The target is the eukaryotic small ribosomal subunit protein uS10.

Target sequence: MSDFQKEKVEEQEQQQQQIIKIRITLTSTKVKQLENVSSNIVKNAEQHNLVKKGPVRLPTKVLKISTRKTPNGEGSKTWETYEMRIHKRYIDLEAPVQIVKRITQITIEPGVDVEVVVASN

Starting antibody Fv, numbered sequentially along each chain: VH: QVQLVQSGAEVKKPGASVKVSCKASGYYFELYSIHWVRQAPGQGLEWMGRIYLHIPQTKYAPRLQDRVTMTRDTSTSTVYMELSSLRSEDTAVYYCARLLQEGGSKYYWGQGTTVTVSS VL: DVVMTQSPLSLPVTLGQPASISCKSSQSFVDDDGNTAFNWFQQRPGQSPRRLIYEGSKRDSGVPDRFSGSGSGTDFTLKISRVEAEDVGVYYCMQLVLGRVTFGQGTRLEIK

The predicted pose of the binder on its target:
């Protein structure tokens, strides 16, 4: 390993030792896929003995969508309302950056939105 | 301190492609998503898409999804947006931005990159 | 496909007077806590956008208290209680839902 590669590895190791607080927010209309992703993150966090809070199941958010039934027709001017149920979970972790990367490198499931925010700040 | 520094202005002909870079510094690059937003002269803001960086998950605006590609290079803390099959209507200032769903989180915009498409 | 419509598109205002900008969404989004995904951005001439209001009514850090947001359902309003010269620019409402962002057309605020 060259001196430059060794220096880069040492720099990465130092960054990995810095403990950060993060919130991983999982959002989906597909509850089964949401639970799979959530479970995998928790399992990985437990395997690393991390300080963990959650998963916290937030109340299902309801998106109400109102559209015109006949957008350009002359028929009666009526509205249709649709509901989309949005399931949301969050998991709070305290971990070194590299461990955070590892436990958030999960199988991405279609329709699950993952957002990571560094807390504090 | 957090900075998003974009590549310089570009002039392209119709049918070409453009690749704009956005280099991030001052934070844990891979823990945040980057959005791309463009603004044609005298017009409003148009969202193009976003990329999560720790999981290279992308979401594109439907109007652009067949022409836009977003990638990242973690070793250089850089995000790229490539727009192909350019048209004169793609003339705009292109911004990268750190925008999060959670309110209260800090936000940041790049300085913008002017792309001019002219025959 | 969310469409956000602002009014007015051009807003000339006398210094020291109030200003009000409306934003209507073609789709209603309200979470179980009653919060919305509505944001307001200000873009001064030649600058990148700056967030003013998030979650419909909450002021971002460093935003003067003369800016306020209100509304519910599909209808939201940004108010400036006393317009100052530095408020010149274009104001955008924005909605972030399921990782997707939509902007209103913008409202150009100018001093008479």
């Amino acid at each position: 390993m060259s001196d430059f590669q060794k220096e880069k590895v040492e720099e990465q190791e130092q960054q990995q030792q810095q403990i950060i607080k993060i919130r991983i927010t999982l959002t989906s209309t597909k509850v089964k896929q949401l639970e799979n992703v959530s479970s995998n993150i928790v399992k990985n966090a437990e395997q690393h003995n991390l300080v963990k809070k959650g998963p916290v199941r937030l109340p299902t958010k309801v998106l109400k969508i109102s559209t015109r039934k006949t957008p350009n027709g002359e028929g009666s001017k009526t509205w249709e309302t649709y509901e989309m149920r949005i399931h949301k979970r969050y998991i709070d972790l305290e971990a070194p950056v590299q461990i955070v990367k590892r436990i958030t490198q999960i199988t991405i499931e279609p329709g699950v939105d993952v957002e990571v925010v560094v807390a504090s700040n | 301190q957090v900075q998003l520094v974009q590549s310089g202005a570009e002039v392209k002909k119709p049918g070409a492609s453009v690749k704009v870079s956005c280099k991030a510094s001052g934070y844990y690059f891979e823990l945040y998503s980057i959005h791309w937003v463009r603004q044609a002269p005298g017009q409003g803001l148009e969202w193009m898409g976003r990329i999560y960086l720790h999981i290279p998950q992308t979401k594109y605006a439907p109007r652009l999804q067949d022409r836009v590609t977003m990638t990242r290079d973690t070793s250089t803390s850089t995000v790229y947006m490539e727009l192909s099959s350019l048209r004169s209507e793609d003339t705009a200032v292109y911004y990268c931005a750190r925008l999060l769903q959670e309110g209260g989180s800090k936000y940041y915009w790049g300085q913008g990159t002017t792309v001019t498409v002219s025959s | 496909d969310v469409v956000m419509t602002q009014s007015p598109l051009s807003l000339p205002v006398t210094l020291g007077q109030p200003a009000s900008i409306s934003c209507k969404s073609s789709q209603s989004f309200v979470d179980d806590d009653g919060n919305t995904a509505f944001n307001w951005f200000q873009q001064r001439p030649g600058q990148s956008p700056r967030r003013l209001i998030y979650e419909g009514s909450k002021r971002d850090s460093g935003v003067p208290d003369r800016f306020s947001g209100s509304g519910s359902g599909t209808d939201f309003t940004l108010k400036i209680s006393r317009v100052e010269a530095e408020d010149v620019g274009v104001y955008y409402c924005m909605q972030l839902v399921l990782g997707r962002v939509t902007f209103g057309q913008g409202t150009r605020l100018e001093i008479k």

All complexes here are modelled, and every outcome is a prediction rather than a measurement.

The first step, VH Q101K, scores below the starting design, which remains the parent sequence. Gln101 in CDR-H3 hydrogen-bonds through its backbone to target Glu115. Lysine could in principle keep that bond, and the variant has no reliable pose, so the contacts do not explain the drop.

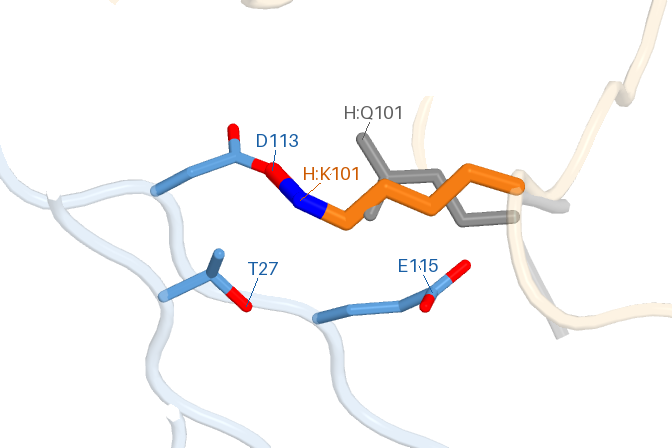
VH Q101K beside target Thr27, Asp113 and Glu115, with the old side chain gray, the new one orange and target residues blue. Here and below, any dashes link polar atoms that lie close in one sampled model; the text follows the consensus of the predictions, so the two can differ.

VH Y32I + VL L98S also scores below the parent sequence. VH Tyr32 lies against target Val118 and hydrogen-bonds to its backbone, while VL Leu98 rests on target Ile86. Neither replacement is placed with confidence, but isoleucine lacks the hydroxyl and serine offers little nonpolar surface, so either could be responsible.

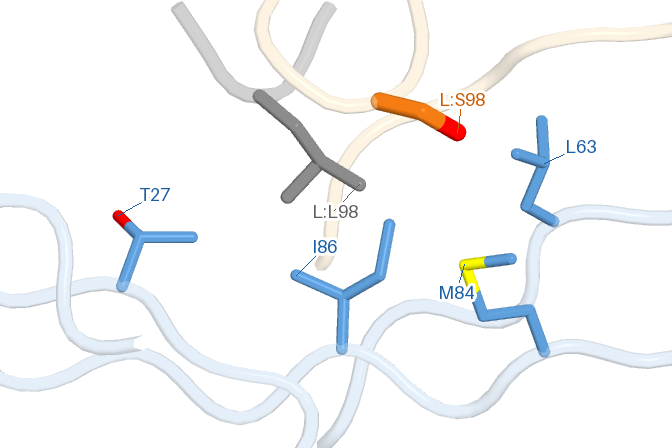
VL L98S overlaid on the parent pose, near target Thr27, Leu63, Met84 and Ile86.

With VH H54F + VH L100W, the design scores below its parent. His54 in CDR-H2 sits against target Thr104, and Leu100 in CDR-H3 grazes target Glu115 and Val117. One or both larger rings may be hard to accommodate, though the model is too uncertain to show this.

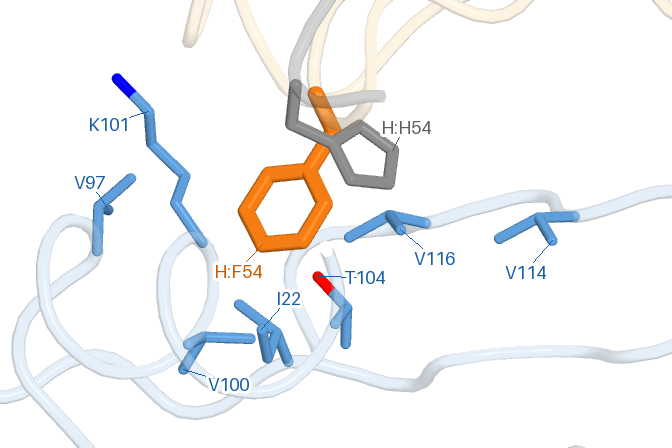
VH H54F among target residues including Val100, Lys101, Thr104 and Val116.

VH H54L scores about level with the parent sequence and is not kept. Leucine retains the contact with target Thr104 and adds Lys101 on the same helix. Elsewhere, the backbone hydrogen bond between VL Ser28 and target Lys64 disappears, perhaps offsetting that gain.

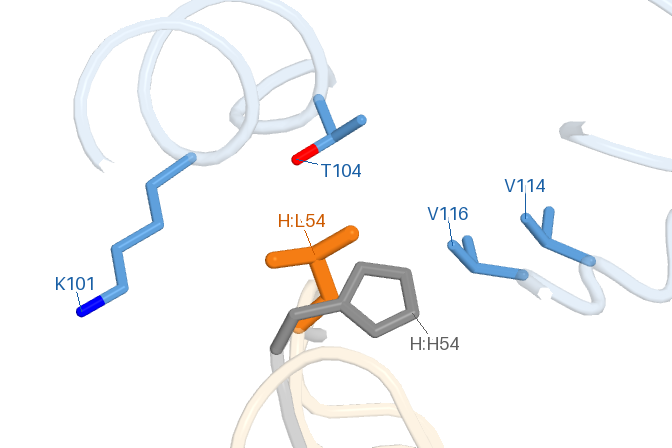
VH H54L with target Lys101, Thr104, Val114 and Val116.

Next, VH L31S + VL D31W scores below the parent. VH Leu31 covers target Val116, and VL Asp31 forms a salt bridge with target Lys61. The variant cannot be positioned reliably, but it gives up both a hydrophobic side chain and a complementary charge, and either loss might matter.

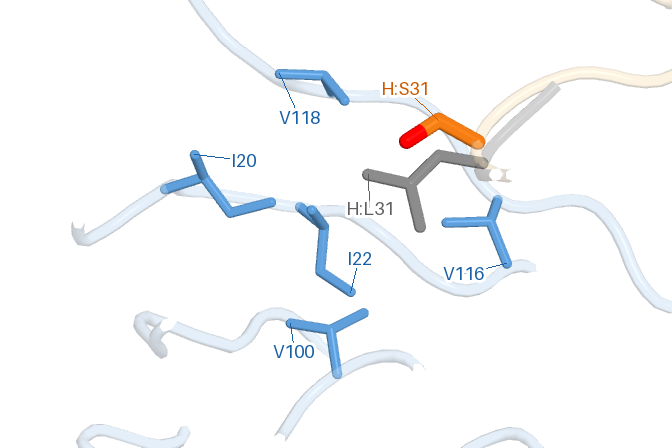
VH L31S superimposed on the parent pose, near target Ile20, Val100, Val116 and Val118.

The pair VH Y52N + VH E102I scores below the parent sequence. Tyr52 leans on target Val114, while Glu102 only brushes target Thr25, Glu115 and Val117. With no dependable geometry for the variant, the effect of removing the ring cannot be separated from that of removing the charge.

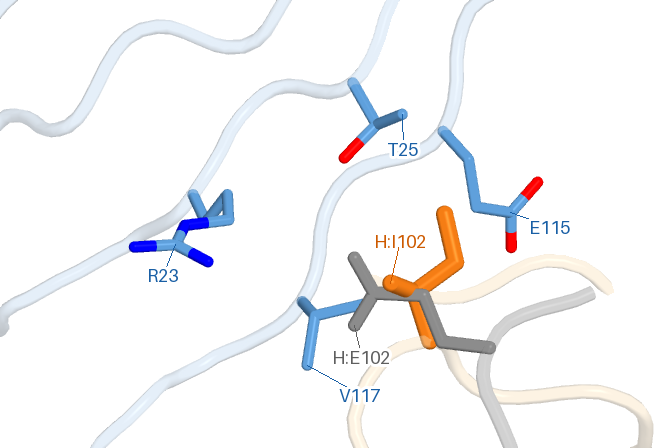
VH E102I with target Arg23, Thr25, Glu115 and Val117.

VH L100H + VL F29I likewise scores below the parent. VH Leu100 has only marginal contact with target Glu115 and Val117, whereas VL Phe29 packs against target Leu63 and Ile86. Isoleucine may cover that hydrophobic patch less well, although the new arrangement is unresolved and the more polar histidine could also contribute.

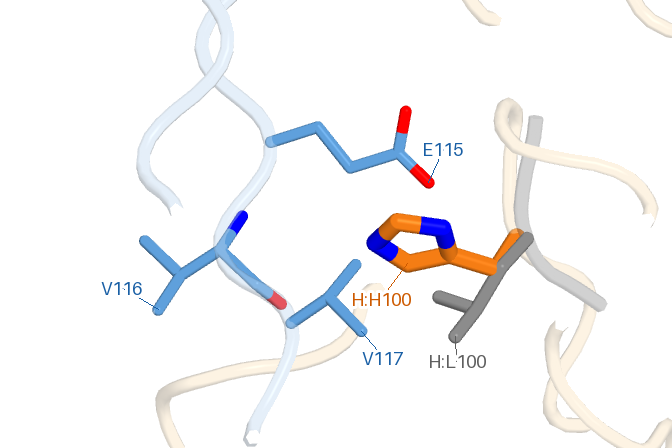
VH L100H laid onto the parent pose, beside target Glu115, Val116 and Val117.

Combining VH R50S + VH Y52F gives a design that scores below the parent sequence. Arg50 pairs with target Asp113, and Tyr52 contacts target Val114. Phenylalanine keeps the ring while serine cannot keep the salt bridge, which makes R50S the likelier cause, though no trustworthy pose confirms it.

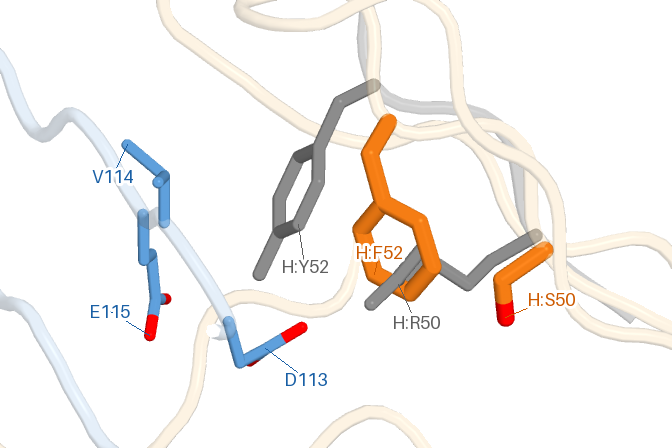
VH R50S + VH Y52F overlaid on the parent pose, with target Asp113, Val114 and Glu115.

VH E30Q + VH L31Y scores below the parent too. In CDR-H1, Glu30 makes a salt bridge with target Lys101, and Leu31 meets target Val116. The variant's placement is uncertain, but neutralizing the acid or crowding the valine with a bulky ring could each account for the result.

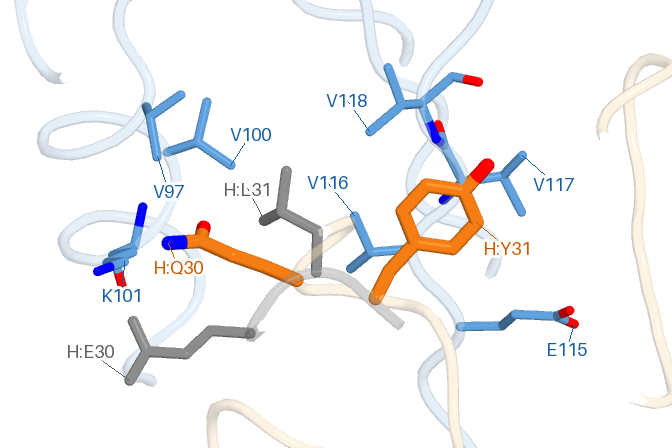
VH E30Q + VH L31Y on the parent pose, near target Val97, Lys101, Val116 and Val118.

VH H54L + VH S105Q scores above the parent sequence, and both substitutions are carried forward. Where histidine met target Thr104, Leu54 also reaches target Lys101 and Val116 and makes a backbone hydrogen bond to target Gln105. The binder's own Gln105 settles against target Val117, which serine hardly reached, while VH Ile55 loses its contact with target Thr104. Since H54L alone was neutral, the gain probably depends on the longer glutamine, by itself or together with leucine.

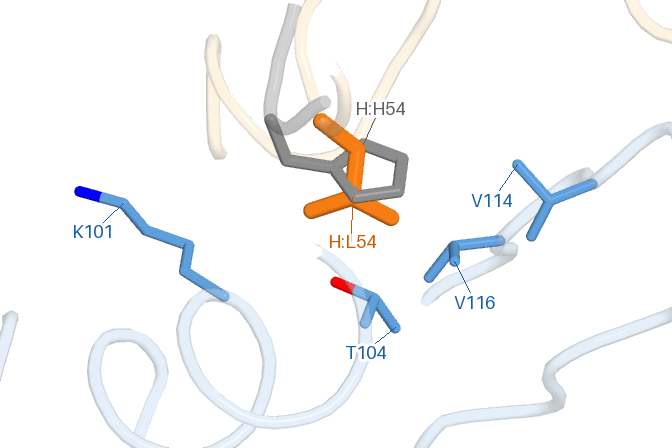
VH H54L amid target Lys101, Thr104, Val114 and Val116.

On this background, VH Y32L scores far below the parent. Tyr32 supplies both packing against target Val118 and a hydrogen bond to its backbone. The leucine variant yields no convincing pose, but together with the earlier isoleucine variant it suggests that an aliphatic side chain cannot replace the ring and hydroxyl.

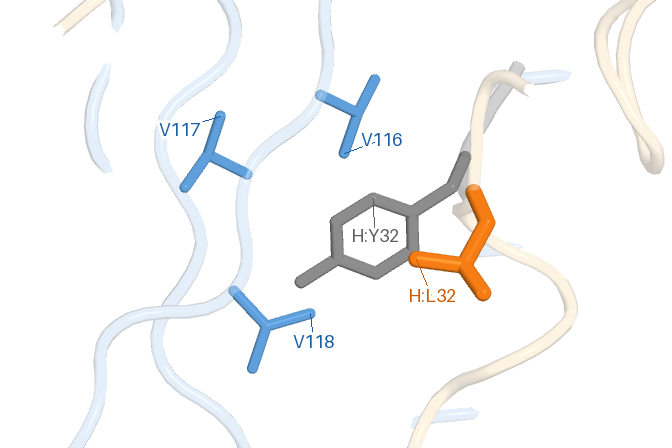
VH Y32L beside target Val116, Val117 and Val118.

VH R50E + VL D32T also scores far below the parent sequence. VH Arg50 bridges to target Asp113, whereas VL Asp32 merely skims target Pro59. Putting an acid opposite Asp113 is the more plausible cause, consistent with the R50S pair, but the substitution is not isolated and the new contacts are undefined.

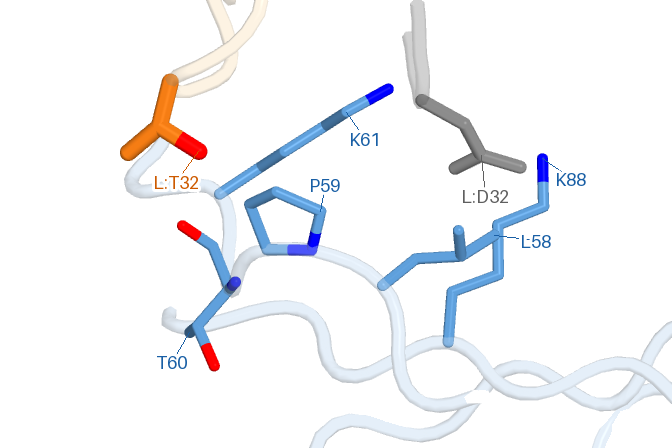
VL D32T superimposed on the parent pose, near target Pro59, Thr60, Lys61 and Lys88.

VH Y52N alone scores far above the parent and becomes the new parent sequence. By this step Tyr52 has no persistent target contact, whereas the shorter asparagine hydrogen-bonds to the backbone of target Val114. VH Ile55 now packs against that valine, VH Gln57 bonds to the backbone of target Val112, and VH Leu100 closes onto target Val117. The smaller side chain seems to let the loops seat more closely. Its earlier poor showing may reflect the accompanying E102I or the different background.

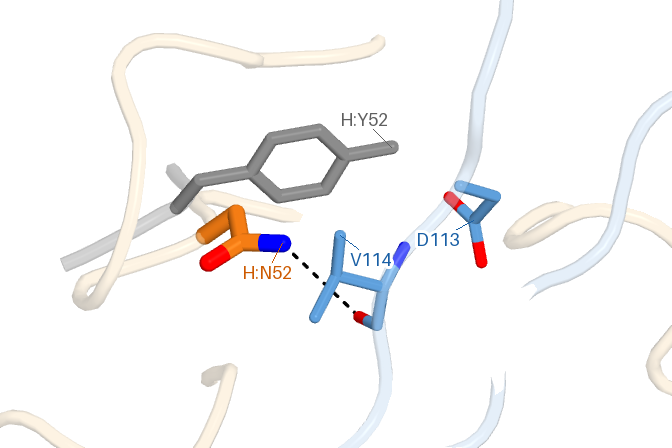
VH Y52N with target Asp113 and Val114.

VL T36E + VL A37Y scores above that parent and is retained. Thr36 scarcely reaches target Lys61, but Glu36 forms salt bridges with both Lys61 and Lys88 of the target. Ala37 has no stable contact, and Tyr37 only grazes Lys88. VH Gln101 also gains a hydrogen bond to target Thr27. Charge pairing is a plausible explanation, though neither substitution is tested alone.

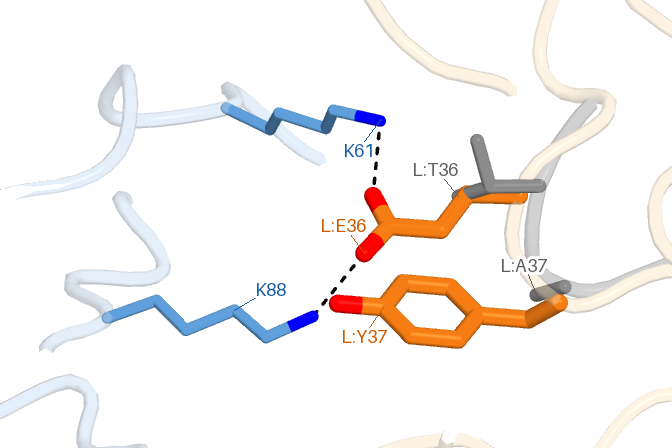
VL T36E + VL A37Y beside target Lys61 and Lys88.

The best design overall carries VH Y52N + H54L + S105Q and VL T36E + A37Y. It scores far above the start and has a confidently predicted interface.

Final sequence: VH: QVQLVQSGAEVKKPGASVKVSCKASGYYFELYSIHWVRQAPGQGLEWMGRINLLIPQTKYAPRLQDRVTMTRDTSTSTVYMELSSLRSEDTAVYYCARLLQEGGQKYYWGQGTTVTVSS VL: DVVMTQSPLSLPVTLGQPASISCKSSQSFVDDDGNEYFNWFQQRPGQSPRRLIYEGSKRDSGVPDRFSGSGSGTDFTLKISRVEAEDVGVYYCMQLVLGRVTFGQGTRLEIK

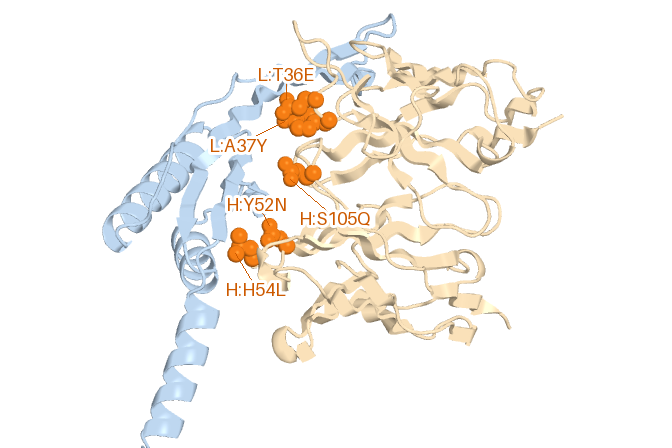
The final complex, with the target pale blue, the binder pale orange and side chains that differ from the start as orange spheres.

The predictions favor a binder whose VH follows the target from Val112 to Val118, combining nonpolar packing with hydrogen bonds to the target backbone. That calls for tyrosine at VH 32 and, in the final background, a small amide at VH 52. Aliphatic VH Leu31, Leu54, Ile55 and Leu100, together with VH Gln105, cover the strand's valines and the neighbouring helix. On the VL side, Phe29 covers target Leu63 and Ile86, while Ser28 and Val30 pair backbone to backbone with target Lys64 and Val62.

Around these contacts, the models favor complementary charges: VH Arg50 facing target Asp113, VH Glu30 facing target Lys101, and acids at VL 32, VL 36 and VH 102 by target Lys61 and Lys88. The clearest thing to avoid is an aliphatic replacement for VH Tyr32. Paired substitutions also argue, less directly, against removing or reversing the salt-bridging charges, putting serine or tyrosine at VH 31, and introducing a ring at VH 100.